# Mutational analysis of a minibinder against an L,D-transpeptidase domain

The starting design was a 69-residue minibinder, one strand and three helices, modelled against an L,D-TPase catalytic domain-containing protein from Chloroflexota. All structures and changes in binding described here came from computation, not experiment.

Target sequence: MLRVYENGVEIRALPASTGIPPLHTPAFLGHIGRYASTIYGYGELADNAWYVLTARGNIYIHGAPYTLSEGIKVYKEIESLGVRPSSHGCIRLHPADAEWLTAWDPQSAPILITPLDLSKEW

Starting binder sequence: MKKKERLLFLIDDGIFIDALQIAKRKKTKKAIKKFRKYLEKIFEEIEKEGKKPEFTVEEVLKALLFEKR

The predicted pose of the binder on its target:
């Protein structure tokens, strides 16, 4: 879950999916950086990307990845959101939640990423 | 304070969330201290990764526990 706080109040809890071991999203405390309306990686597109940190590569918060089929977005792995890690390190949200976050404008907001429990089978 | 204190919090640990909710509900010194200990463990994990937390434990506690009025 990606939880959004304003003045000590949780205003949103967004189902999220992070990196799957051994590509798990690392524990981190920093701030949200640059925005990109669409990014490309691993043969897929993803919208509303916000930079968070660099580990093996750049890690963003973004909407669920998709491909284009005749100009129509075909989202993948929506079912993993809030359930299990599924990415190469990025933080995935439902497309509508990524739009909400972007409208809220997370730029420079602090972010705390807690460690993934590696003792579990993922 | 004129500007909103904002925090994004990415967590998959139910024990940590439970401790946070207890601290927010009870507001006792004991409940806050218990949550603080969990938070300090997370800071230790970040430092083990060779990273420096950009904010202090107190700043995170303030952002999570204390409502502005």
């Amino acid at each position: 879950m990606l939880r959004v706080y304003e003045n000590g109040v949780e205003i949103r809890a967004l189902p999220a999916s992070t990196g799957i071991p051994p590509l798990h999203t690392p524990a981190f405390l920093g701030h949200i950086g640059r925005y990109a309306s669409t990014i490309y990686g691993y043969g897929e597109l993803a919208d509303n990307a916000w930079y968070v940190l660099t580990a093996r590569g750049n890690i963003y918060i973004h909407g669920a990845p998709y491909t284009l089929s005749e100009g129509i977005k075909v989202y993948k792995e929506i079912e993993s959101l809030g359930v299990r890690p599924s990415s190469h390190g990025c933080i995935r949200l439902h497309p509508a939640d990524a739009e909400w976050l972007t409208a809220w404008d997370p730029q420079s907001a602090p972010i705390l990423i807690t460690p993934l429990d590696l003792s579990k089978e993922w | 304070m004129k500007k909103k204190e904002r925090l994004l919090f990415l967590i998959d640990d139910g024990i940590f969330i439970d401790a946070l909710q207890i601290a927010k509900r009870k507001k006792t010194k004991k409940a806050i201290k218990k949550f603080r200990k969990y938070l300090e463990k997370i800071f230790e994990e970040i430092e083990k990764e060779g990273k420096k937390p950009e904010f202090t434990v107190e700043e995170v506690l303030k952002a999570l526990l204390f409502e502005k009025r």

The binder's strand lay between two target segments, M1–Y5 and P110–T114, hydrogen bonding to the backbone of both. Its second helix and the following loop covered the target loop around L29. The starting design served as the first lead. Below, target residues are always labelled as such, and all others belong to the binder.

## 1. F43N and P53T

F43, in the second helix, and P53, in the following loop, both rested against target L29. Compared with the current lead, these mutations were predicted to reduce affinity sharply, and they were discarded. No reliable pose emerged. Polar side chains probably made a poor cover for the target leucine, though either mutation could have been responsible.

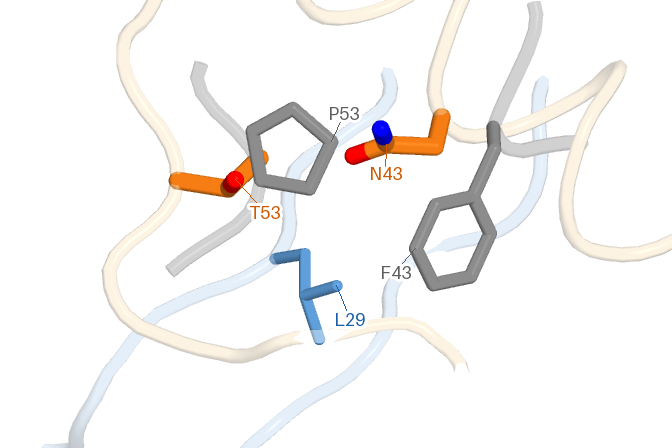
P53T and F43N beside target L29, with old side chains in gray, new ones in orange and target residues in blue. These views use one predicted model apiece and draw its polar contacts as dashes; the text follows the consensus of the predictions, so the two can differ.

## 2. L10M and F43W

The strand residue L10 packed against target L2, T18, I91 and I113, while F43 touched target L29. The variant was modelled as a much weaker binder than the current lead and was dropped. It could not be placed with confidence. Both replacements were hydrophobic, so the longer methionine or bulkier tryptophan may simply have fitted badly.

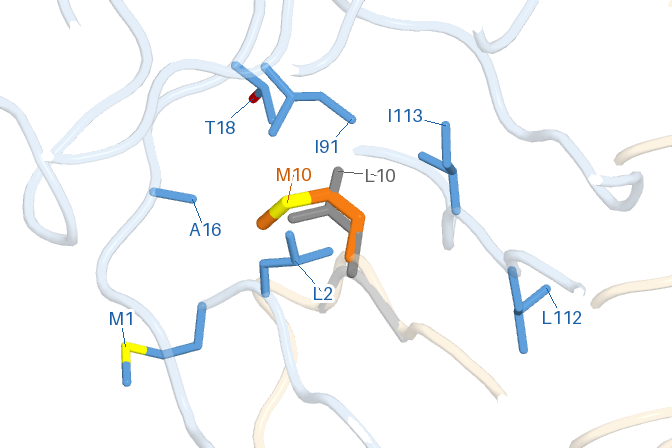
L10M with target L2, T18, I91 and I113.

## 3. R6Y and F43L

R6, just before the strand, lay against target W104 and A109 and hydrogen bonded to the backbone of target D105 and Q107; F43 met target L29. The predicted verdict on binding was neutral, so the lead was unchanged. Y6 only grazed the target, but L7 reached target W104, perhaps compensating. L43 kept the contact with target L29, suggesting that an aromatic ring was not essential there.

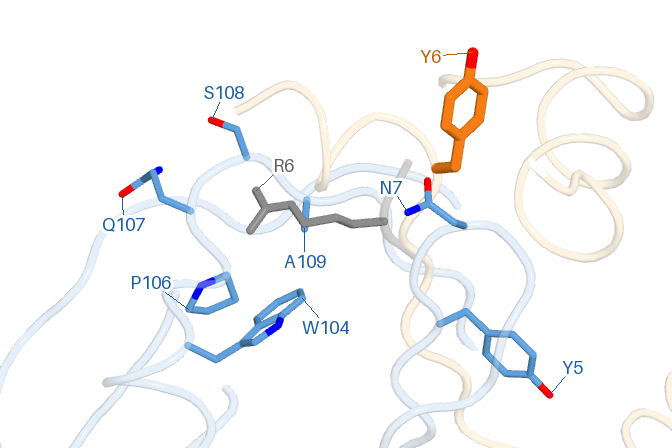
R6Y with target Y5, N7, W104 and A109.

## 4. K3Q, F9K and A63K

K3 scarcely reached target N7, F9 lay on target R3, Y5 and L112, and A63 shared a backbone hydrogen bond with target G8. Put simply, the mutations were expected to make the binder stick far less tightly, and none was kept. No dependable pose was found. A lysine near target R3, replacing a hydrophobic ring, was one plausible cause.

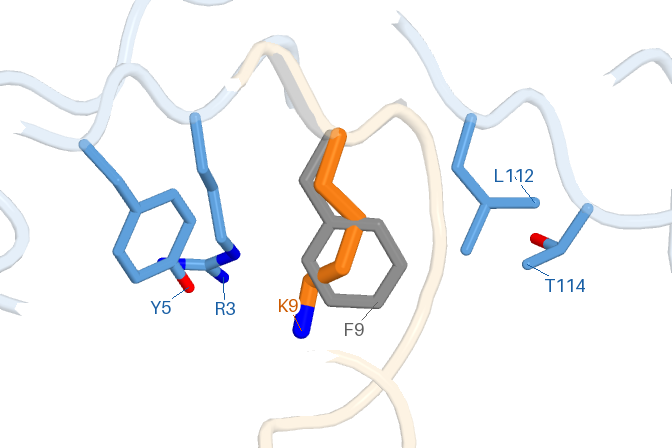
F9K with target R3, Y5 and L112.

## 5. R6H and F9I

R6 contacted target W104 and A109, and F9 paired with the backbone of target R3 while covering target Y5 and L112. Together, the mutations were predicted to enhance affinity, and this variant became the current lead.

The pose shifted, moving the strand's register by one residue. I9 entered the hydrophobic site formerly held by L8, among target L2, I32, W104, A109 and I111. L10 inherited the role of F9, and I11 that of L10, while H6 paired with target N7. Isoleucine's preference for strands may have favored this arrangement, although the histidine's share could not be separated.

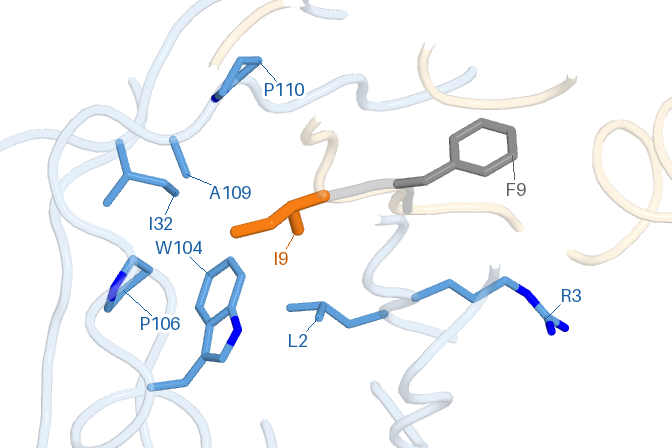
F9I with target L2, I32, W104, A109 and P110.

## 6. L10H and I11Y

L10 now covered target R3, Y5 and L112, and I11 sat among target L2, I91, I111 and I113. Set against the current lead, the variant was a weaker predicted binder and was abandoned. The pose moved again: H10 hydrogen bonded to target R3, and Y11 lay against target T18, L116 and W122. Tyrosine was probably too large for the isoleucine's pocket.

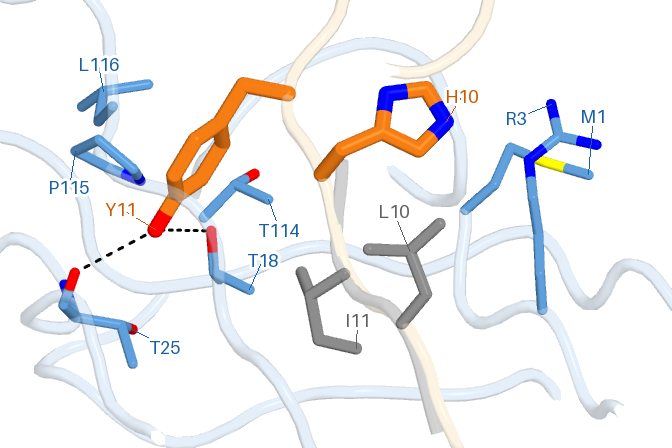
I11Y and L10H with target M1, R3, T18 and L116, the old binder superimposed on the new pose.

## 7. I11V and I17F

I11 occupied the pocket by target I91, and I17, in the first helix, touched target R3. The computed verdict was favorable, and both mutations entered the lead. V11 retained the isoleucine's contacts, and F17 still met target R3. An aromatic ring can stack against arginine, which may have helped, but the largely unchanged contacts did not settle the cause.

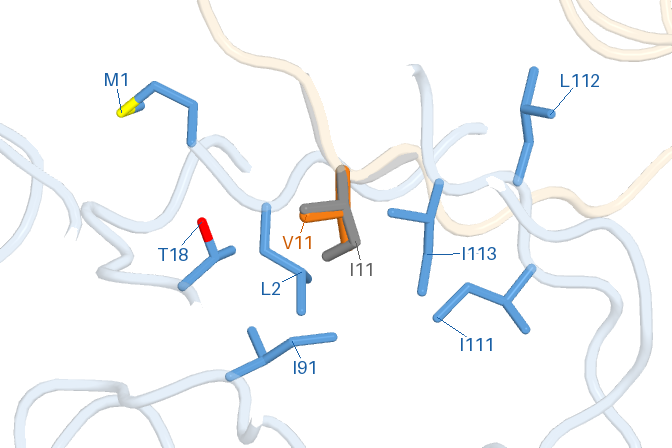
I11V with target L2, I91, I111 and I113.

## 8. L8A and I9T

L8 packed on target P110, I111 and L112, and I9 on target L2, I32, A109 and I111. With these mutations the binder was expected to stick less tightly, so the lead stood. Backbone pairing survived, but A8 lost its packing, and T9 lost target I32 and A109 while gaining target W104 and a hydrogen bond to the target P110 backbone. These gains apparently did not repay the lost hydrophobic surface.

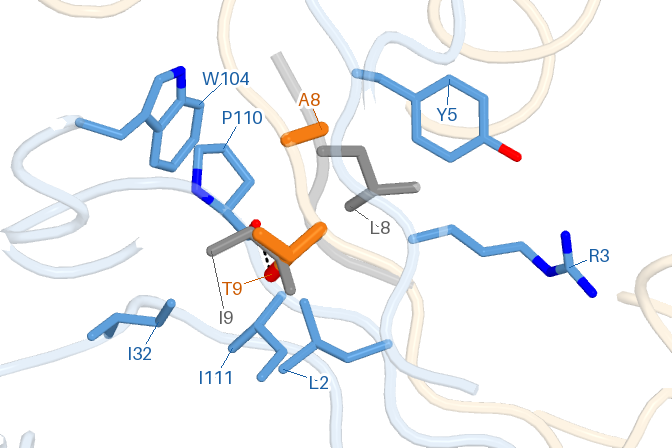
I9T and L8A with target L2, Y5, I32, P110 and I111.

## 9. V11P and F55L

V11 filled its pocket and bonded to the backbone of target L112 and T114; the loop residue F55 touched target L29, G30 and P110. The pair was predicted to reduce affinity relative to the current lead and was rejected. P11 touched only target R3, and L55 lost target G30. Proline lacks an amide hydrogen and probably disrupted the strand pairing.

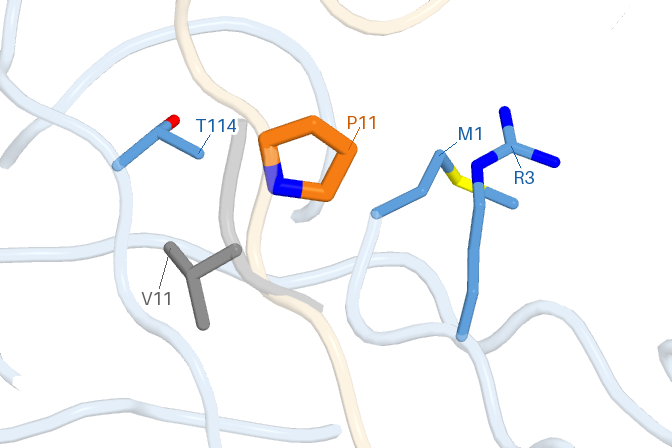
V11P with target M1, R3 and T114, the old binder superimposed on the new pose.

## 10. F17I and K24T

In the first helix, F17 rested on target R3 and K24 hydrogen bonded to the backbone of target G8. The variant was modelled as a weaker binder and did not replace the lead. I17 still touched target R3, whereas T24 made no lasting contact. Losing the ring, the lysine's reach or both could have explained the decline.

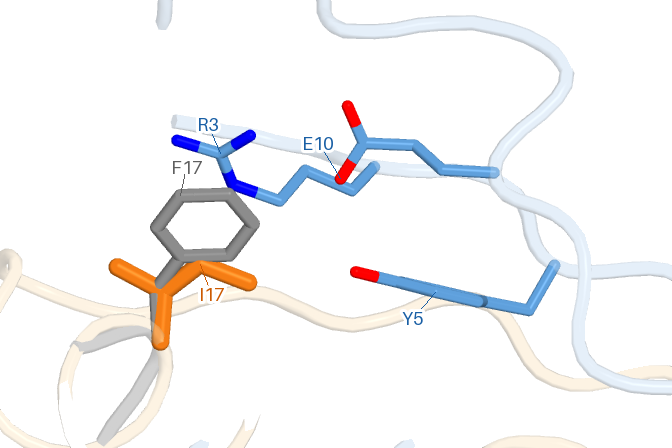
F17I with target R3, Y5 and E10.

## 11. D13Q and K51F

Both positions lay in loops. D13 touched target L116 and bonded to the backbone of target D117, and K51 bonded to that of target T54. The predicted verdict was favorable, making this variant the current lead. Q13 formed hydrogen bonds with target T18 and the backbone of target T25 and T114, while F51 settled against target P26, F28 and L53. The longer, neutral amide and the new hydrophobic packing could each have contributed.

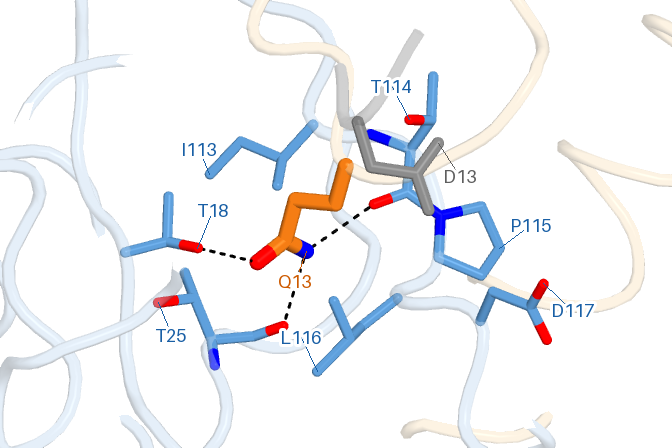
D13Q with target T18, T25, T114, L116 and D117.

## 12. K4I and F17M

K4, near the N-terminus, lay against target W104 and hydrogen bonded to its backbone; F17 contacted target R3. These mutations were expected to loosen the binder's hold greatly and were not retained. I4 moved to target P110, unable to make the lysine's side-chain hydrogen bond. M17 remained on target R3 but offered no ring for stacking. Either loss may have mattered.

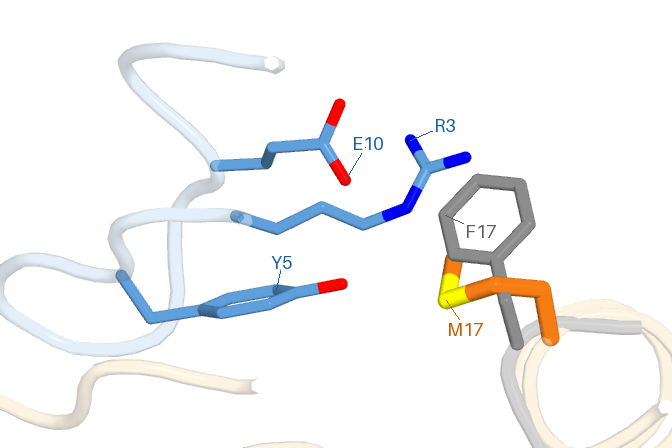
F17M with target R3, Y5 and E10.

## 13. L8R, F51L and E54R

L8 packed on target P110–L112, F51 on target P26, F28 and L53, and the loop residue E54 hydrogen bonded to target H31. Compared with the current lead, the mutations were predicted to reduce affinity markedly and were set aside. R8 shifted toward target W104 and A109, L51 lost target F28, and R54 lost target H31. A charge among nonpolar residues, a smaller hydrophobe and a missing hydrogen bond were all possible causes.

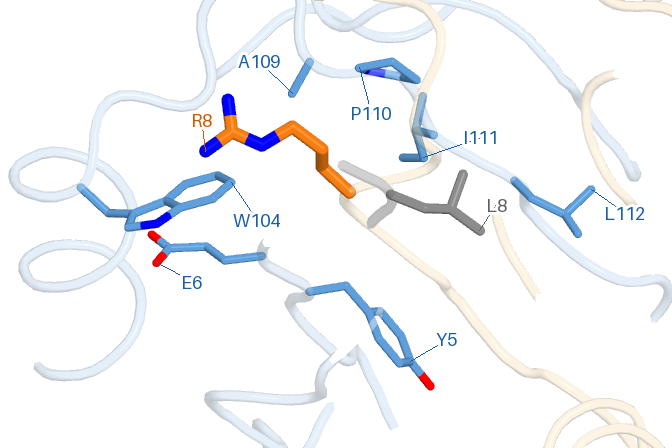
L8R with target W104, A109, P110, I111 and L112.

## 14. F43V and I46F

In the second helix, F43 touched target L29 and I46 spanned target A27–L29. The variant was a far weaker predicted binder, leaving the lead in place. F46 kept the same partners, but V43 hardly reached target L29. Valine was probably too short, and both mutations may have disturbed the helix's packing.

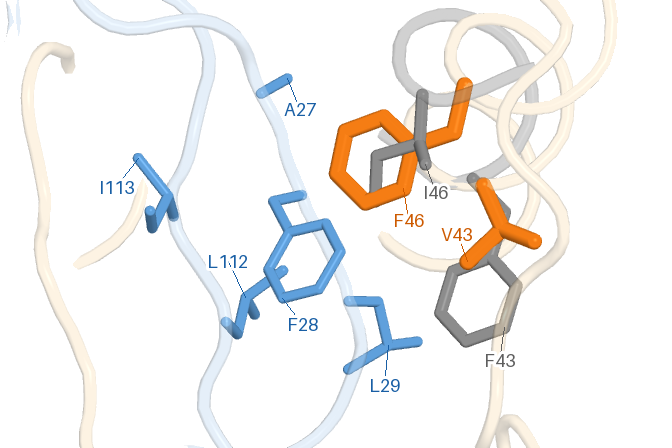
I46F and F43V with target A27, F28 and L29.

## 15. E5Q, L8I and K68F

E5 brushed target E6 and N7, L8 packed on target P110–L112, and K68 had no stable contact. The computed verdict was favorable, and all three mutations joined the lead. I8 packed on target Y5 and P110, Q5 barely met the target, and F68 stayed clear of it. The contacts offered no clear explanation, though a strand-favoring isoleucine or less negative charge near target E6 may have helped.

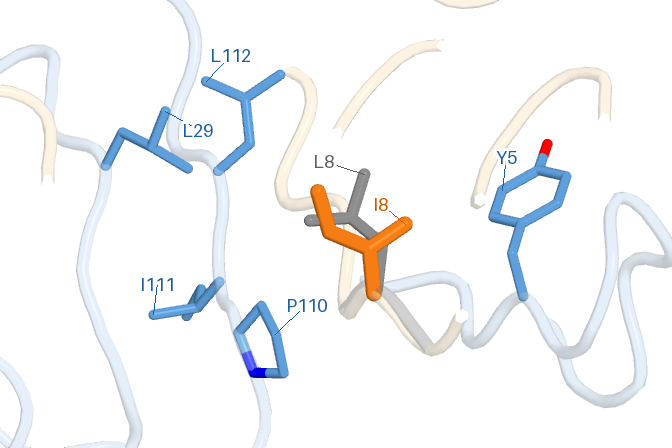
L8I with target Y5, P110, I111 and L112.

## 16. Y38K and A63L

Y38, in the second helix, made no persistent target contact, and A63, in the third, bonded to the backbone of target G8. The pair was expected to make the binder stick much less tightly and was discarded. L63 touched target P110 but lost the backbone bond, and K38 remained away from the target. A bulkier residue 63 may have displaced its helix, or losing the tyrosine may have unsettled the binder's fold.

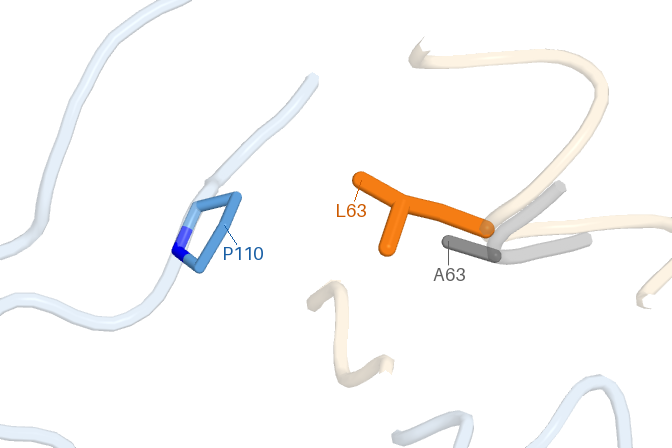
A63L with target P110.

## The best design and the target's preferences

Variant 15 was the best overall, with a confidently modelled interface and much stronger predicted binding than the start. It carried E5Q, R6H, L8I, F9I, I11V, D13Q, I17F, K51F and K68F.

Final binder sequence: MKKKQHLIILVDQGIFFDALQIAKRKKTKKAIKKFRKYLEKIFEEIEKEGFKPEFTVEEVLKALLFEFR

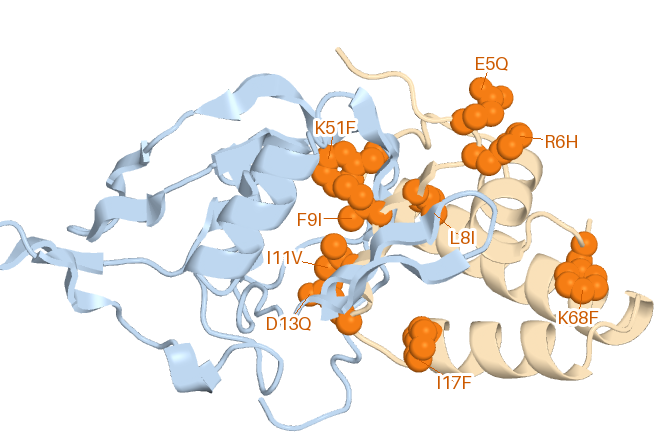
The whole final complex, with the target in pale blue, the binder in pale orange and side chains that differ from the start as orange spheres.

Because mutations were always combined, preferences at single positions remained inferences. The predictions favored a strand paired with both target segments, with compact, branched hydrophobes at 9 and 11 facing target L2, I32, I91, I111 and I113, and aliphatic residues at 8 and 10 covering target Y5, P110 and L112. They also favored a nonpolar cover for target L29, supplied by I46, P53, F55 and phenylalanine or leucine at 43.

Around these sites, the preferred designs had glutamine at 13 near target T18, and phenylalanines at 17 against target R3 and at 51 against target P26, F28 and L53. They retained the hydrogen bonds of K4, K24, E54 and the small A63. The predictions disfavored variants with charged or polar side chains at strand positions 8–10, proline or tyrosine at 11, asparagine, valine or tryptophan at 43, or larger residues at 63.